Student: The target is methylated-DNA--protein-cysteine methyltransferase.

Target sequence: MPSGTMSRMSEELPAYAERVLEVTERIPPGRVMTYGDVAEWLGEGGPRQVGRVMALYGGAVPWWRVVRADGVPLPGSERRALEHYRTEGTPLRETPSGEPRIAMRRARWDGRDERDGGDEAHI

Starting minibinder sequence: SKEILRQLDELFDEIWEGPGEVTEAQTERLRELAKKSGYNFHFILAIVTDFAEAEAEKRRRAAEQNQ

Co-folded model of the target and the binder:
């Protein structure tokens, strides 16, 4: 593991980047958010800003849980992402071409604690 | 460094405002900046490419909704 990456993770991170990484870590196993979902949850920035954070800092968090809206696994990391999805029970679907994609309708996390069975008392 | 991060931010915006593909020149620029900063080049390229393709697809779908 490159020590430079460890050093950057221990250095001062912009507050926004820390918030993006925290949300990513809060996504339950078997669930995903889109880049836009993360931005909406934070109420700050947009999908581009989330993408920037993930590109720079996402390697140390469950990066496979922040995804495209069409459910395509991260190019160049498809095998690793699919292994995580299989392990975590993330819903998948096959396209007509046989390529696996995330079943977004079932997998997408609304940002609420699922422990309460979807109770919407939160603001 | 702060200057390298600024150059990365600038390049990300350039790629994401473009046609949805990362050019050879942009790839080489990403490689150089990642090397200087210690970030993982392959991971950065994957995320940037992924997002650029998603943005291009989003624009295409929006155009189809108007037919």
């Amino acid at each position: 593991m490159p020590s430079g990456t460890m050093s950057r993770m221990s250095e001062e991170l912009p507050a926004y980047a820390e918030r993006v990484l925290e949300v990513t870590e809060r996504i339950p196993p078997g669930r995903v958010m889109t880049y836009g979902d993360v931005a909406e949850w934070l109420g700050e920035g947009g999908p581009r800003q989330v993408g920037r954070v993930m590109a720079l800092y996402g390697g140390a968090v469950p990066w496979w849980r922040v995804v495209r809206a069409d459910g395509v696994p991260l190019p160049g990391s498809e095998r690793r992402a699919l292994e995580h999805y299989r392990t975590e029970g993330t819903p998948l679907r096959e396209t007509p071409s046989g390529e696996p994609r995330i079943a977004m309708r079932r997998a997408r996390w609304d940002g609420r604690d699922e422990r309460d069975g979807g109770d919407e008392a939160h603001i | 460094s702060k200057e390298i991060l600024r150059q990365l931010d600038e390049l990300f915006d350039e790629i994401w405002e473009g046609p949805g593909e990362v050019t050879e020149a942009q790839t080489e620029r990403l490689r150089e900046l990642a090397k200087k900063s210690g970030y993982n080049f392959h991971f950065i390229l994957a995320i940037v490419t992924d997002f650029a393709e998603a943005e291009a697809e989003k624009r295409r779908r929006a155009a189809e909704q108007n037919q």

Tutor: Every structure and binding outcome here is computed, not measured.

Student: The binder's Asp9 forms a salt bridge with the target's Arg52. Is the D9P variant predicted to bind more strongly?

Tutor: No, it is predicted to bind far more weakly, so the start remains the working design. No reliable bound arrangement emerges. Proline removes the charge and probably disrupts the first helix.

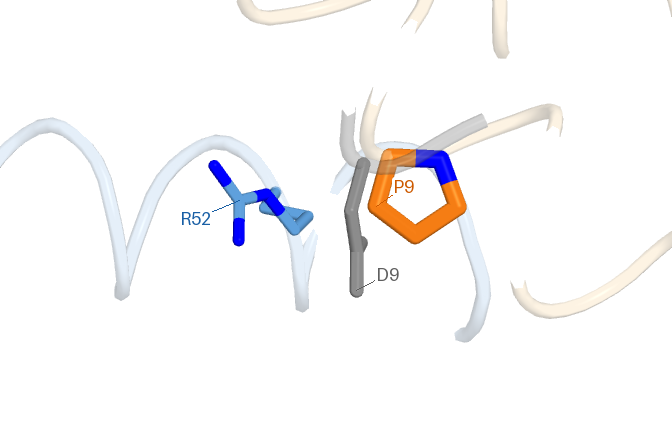
D9P near the target's Arg52, with the old side chain gray, the new one orange and target residues blue. In every panel, a dashed line is a polar contact in that particular model; only those that persist from model to model count as bonds in the text.

Student: Tyr39, in a binder loop, rests against the target's Leu56 and Tyr57. What does Y39W do to the interaction?

Tutor: It loosens the predicted interaction. The binder's placement becomes uncertain, though tryptophan may simply be too bulky here.

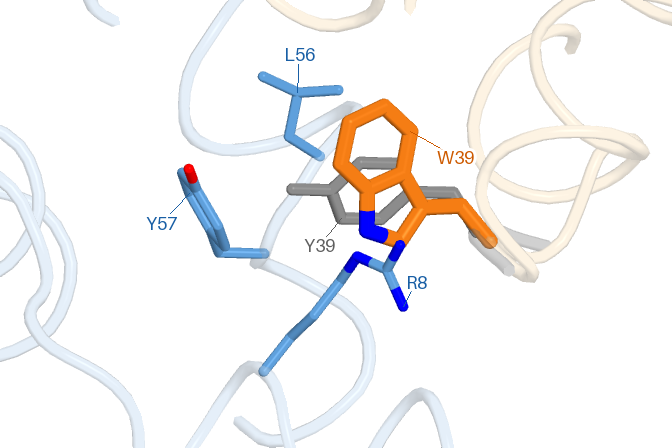
Y39W laid onto the working design's pose, with the target's Arg8, Leu56 and Tyr57.

Student: Glu17, in the binder's first helix, pairs with the target's Arg48. In which direction does E17H push binding?

Tutor: Downward, in the prediction. The complex is not convincingly modelled, and losing the negative charge opposite arginine is a plausible cause.

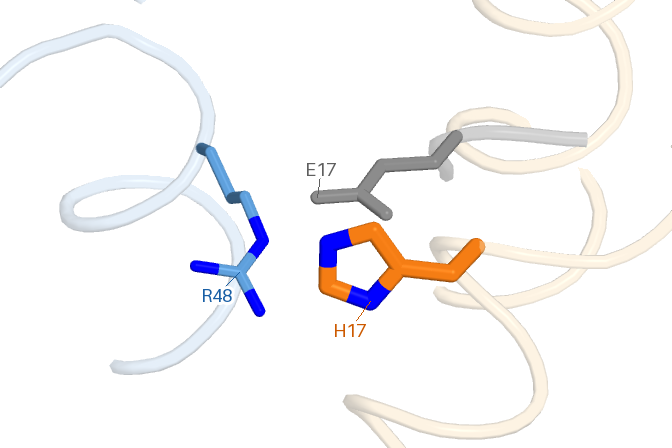
E17H beside the target's Arg48.

Student: Is E17W, replacing the same salt-bridging glutamate, predicted to bind more strongly?

Tutor: No, it is expected to bind more weakly. Tryptophan lies against the target's Arg48, but that apparently cannot make up for the charge pair.

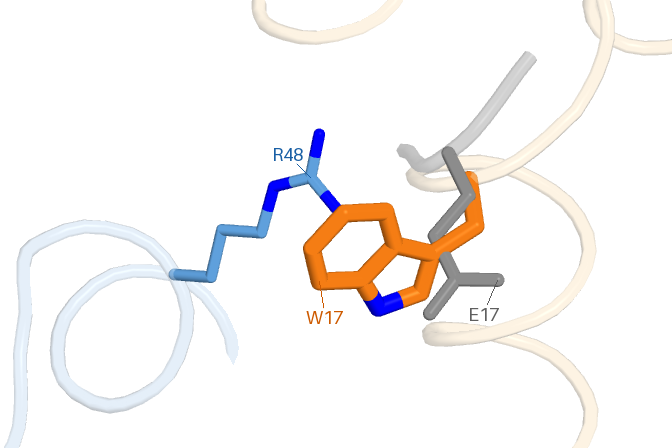
E17W beside the target's Arg48.

Student: The binder's Leu8, also in the first helix, only grazes the target's Leu56. What does L8V do?

Tutor: It greatly loosens the modelled interaction, leaving no trustworthy pose. So small a contact doesn't explain that. Perhaps the shorter, beta-branched valine unsettles the binder's own helix or core.

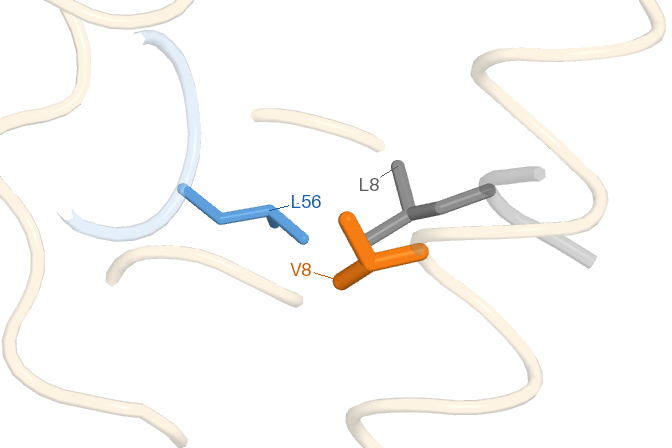
L8V near the target's Leu56.

Student: Ile44, in the binder's third helix, sits against the target's Ala55. Which way does I44F push binding?

Tutor: Predicted binding falls steeply. The binder has no clear placement, possibly because a ring cannot fit so close to the target's helix.

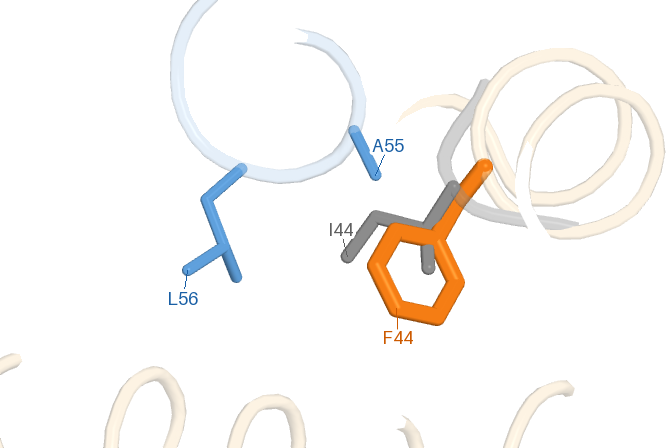
I44F with the target's Ala55 and Leu56.

Student: Is I44W, at that same contact with the target's Ala55, predicted to bind more strongly?

Tutor: No, the prediction is far weaker binding, again without a dependable pose. That fits a shortage of room. The working design is still the start.

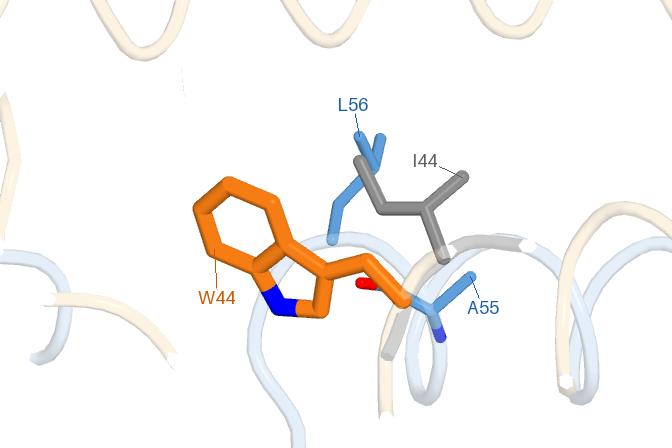
I44W with the target's Ala55 and Leu56.

Student: Back at the binder's Tyr39, against the target's Leu56 and Tyr57, what does Y39L do?

Tutor: Nothing notable; the predicted interaction holds, and tyrosine stays. Leucine merely brushes the target's Leu56, suggesting that the ring's packing is dispensable.

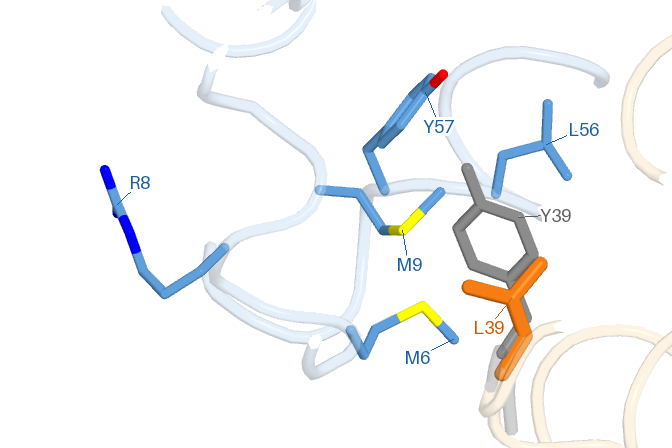
Y39L with the target's Met6, Arg8, Met9, Leu56 and Tyr57.

Student: Phe43, in the binder's third helix, covers the target's Gly58, Gly59 and Trp63. Where does F43L push binding?

Tutor: Nowhere; predicted binding stays put, and phenylalanine remains. Leucine keeps the contact with the target's Gly58, while the binder's Ile47 gains one with the target's Gly51, which may compensate.

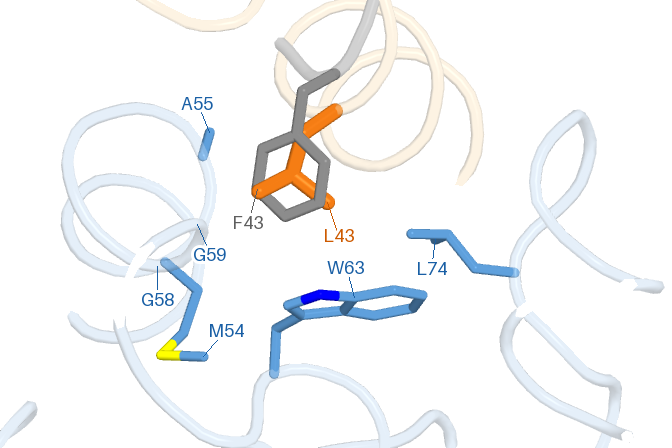
F43L with the target's Met54, Ala55, Gly58, Gly59, Trp63 and Leu74.

Student: This round shortens the binder's Glu17, partner of the target's Arg48. Is E17D predicted to bind more strongly?

Tutor: Yes, it is predicted to, and it enters the working design. Asp17 keeps the salt bridge, and the binder's Asp13 now pairs with that arginine too. The shorter acid may hold it where both can reach.

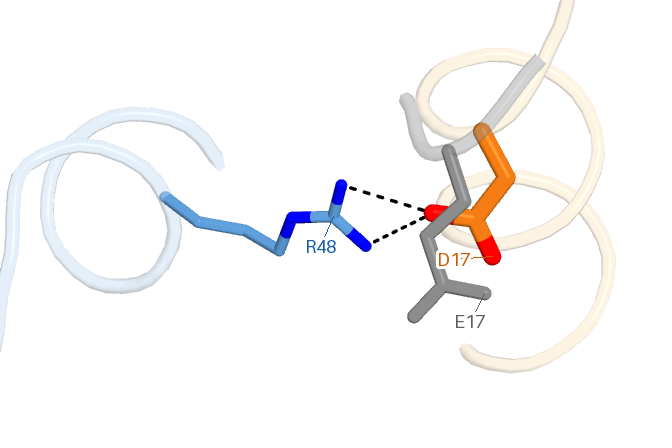
E17D beside the target's Arg48.

Student: The binder's Val48, in the third helix, lightly touches the target's Ala55. What does V48I do?

Tutor: It loosens the computed interaction, so valine stays. The new isoleucine makes no consistent target contact, although the binder's Ile44 settles against the target's Ala55. These contacts leave the decline unexplained.

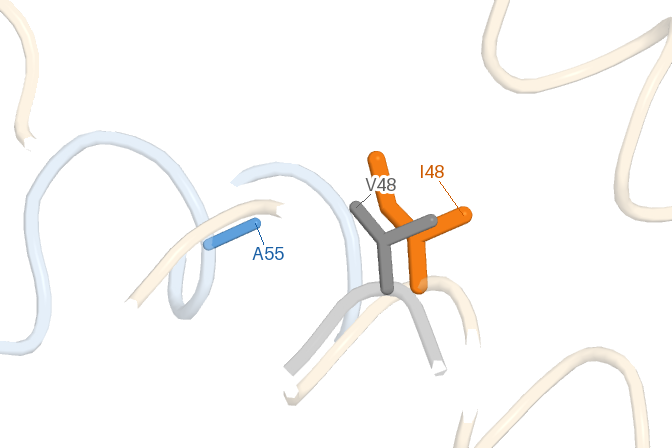
V48I near the target's Ala55.

Student: Ala46, on the same binder helix, meets Leu74 in a target loop. In which direction does A46K push binding?

Tutor: Upward, by prediction, and the replacement is carried forward. Lysine only skims the target's Trp63, Leu74 and Pro75. The binder's Ile44 regains its packing against the target's Ala55, but it also does so with V48I, so the cause is unclear.

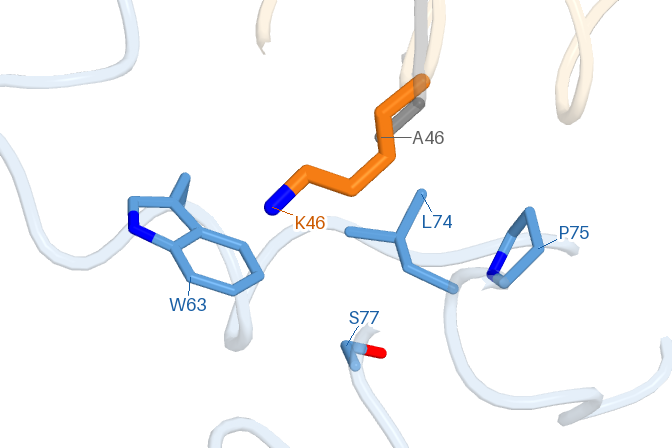
A46K with the target's Trp63, Leu74, Pro75 and Ser77.

Student: The binder's Tyr39 now hydrogen-bonds to the target's Tyr57, besides touching it and neighboring Leu56. Is Y39F predicted to bind more strongly?

Tutor: No, predicted binding is comparable, so tyrosine stays. Phenylalanine keeps the packing without the hydrogen bond, suggesting that the hydroxyl adds little. The binder's Lys46 also leans onto the target's Leu74.

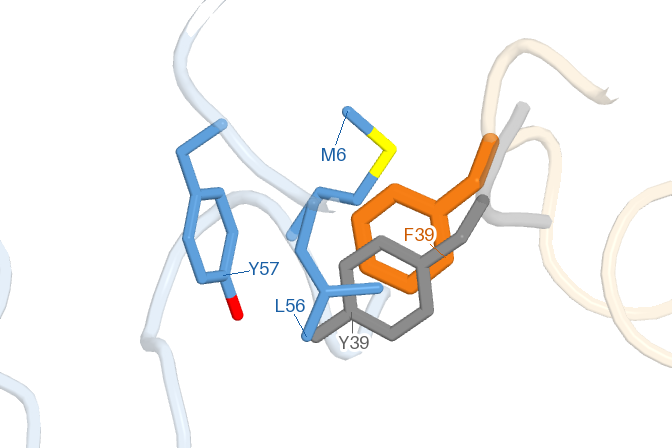
Y39F with the target's Met6, Leu56 and Tyr57.

Student: Asp50, in the binder's third helix, contacts the target's Arg68, Leu74 and Pro75, forming a salt bridge with the arginine. What does D50M do?

Tutor: It tightens the predicted interaction and joins the working design. Methionine gives up the salt bridge but keeps those neighbors and reaches the target's Tyr35. The binder's Lys46 now lies against the target's Leu74 and Gly76, hydrogen-bonding to the glycine's backbone. Meanwhile, the binder's Phe12 and Ile44 lose their packing with the target's Ala55, as does the binder's Trp16 with the target's Gly51. A flexible nonpolar chain probably suits the largely hydrophobic patch facing position 50 better than a short acid.

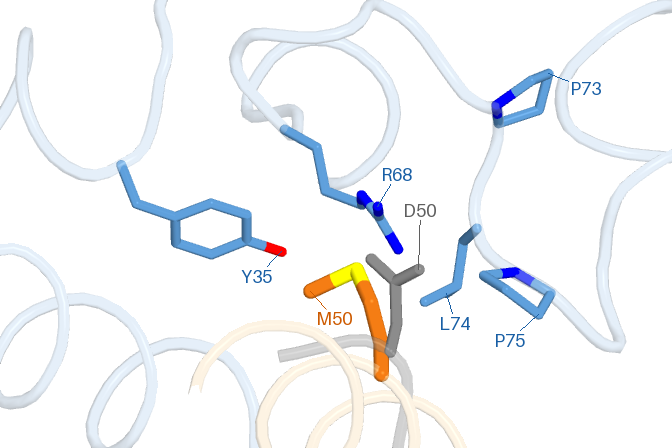
D50M with the target's Tyr35, Arg68, Pro73, Leu74 and Pro75.

Student: The binder's Leu8 still just grazes the target's Leu56. Which way does L8F push binding?

Tutor: Neither way in the prediction, so leucine remains. The ring meets that target leucine more fully, but the binder's Asp9 loses its salt bridge to the target's Arg52. The effects may cancel.

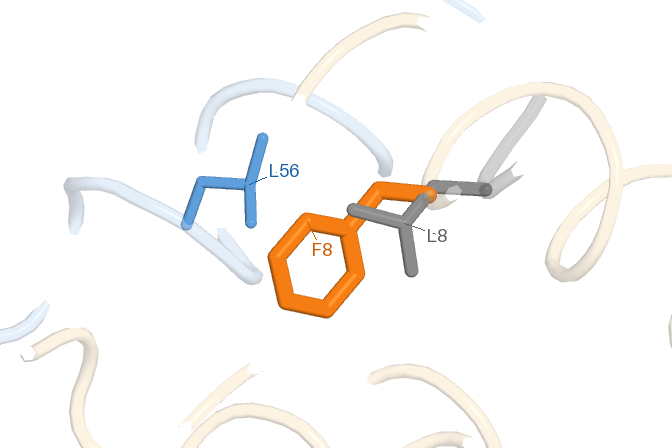
L8F near the target's Leu56.

Student: Asn40, in a binder loop, has no lasting target contact. Is N40D predicted to bind more strongly?

Tutor: No, it is modelled as comparable and is not kept. Aspartate finds no steady partner either, which probably explains the indifference, though the binder's Phe12 regains contact with the target's Ala55.

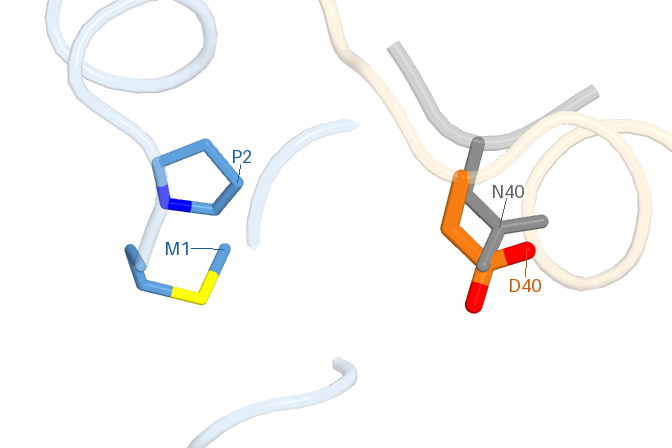
N40D with the target's Met1 and Pro2.

Student: Which design ranks highest overall?

Tutor: The one carrying E17D, A46K and D50M, which is predicted to bind far better than the start and has a confidently modelled interface.

Its sequence: SKEILRQLDELFDEIWDGPGEVTEAQTERLRELAKKSGYNFHFILKIVTMFAEAEAEKRRRAAEQNQ

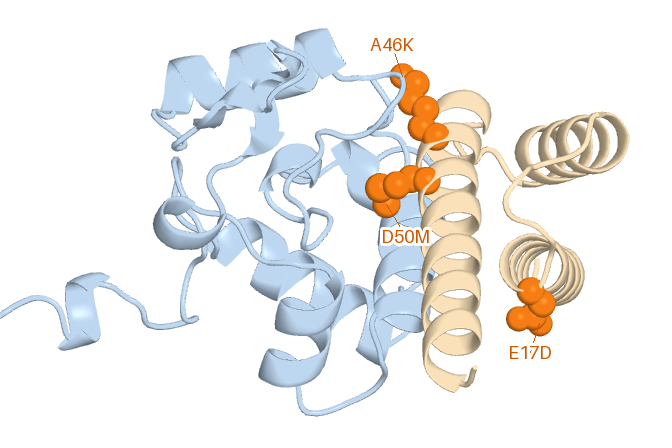
The whole final complex, with the target pale blue, the binder pale orange and the E17D, A46K and D50M side chains as orange spheres.

Student: What does this target want from a binder?

Tutor: The predictions favor acids along the binder's first helix: Asp9 facing the target's Arg52, and Asp13 and Asp17 facing its Arg48. At position 17, aspartate outranks glutamate. Beside these acids, the binder's aromatic Phe12 lies against the target's Arg52 and Leu56, and the binder's Trp16 against both arginines.

On the third helix, they favor mostly nonpolar packing. The binder's Met50 meets the target's Tyr35, Arg68, Leu74 and Pro75. The binder's Ile47 covers the target's Ala55 and Leu74, and its Phe51 the target's Tyr35, Pro47 and Gly51, though neither position is varied here. Lysine is preferred to alanine at binder position 46, where it ends up hydrogen-bonding to the target's Gly76 and Ser77. Binder position 39 tolerates leucine or phenylalanine, and position 43 tolerates leucine.

In the binder, the predictions weigh most heavily against proline at 9, valine at 8 and large aromatic rings at 44. They also disfavor losing the acid at 17, tryptophan at 39 and isoleucine at 48.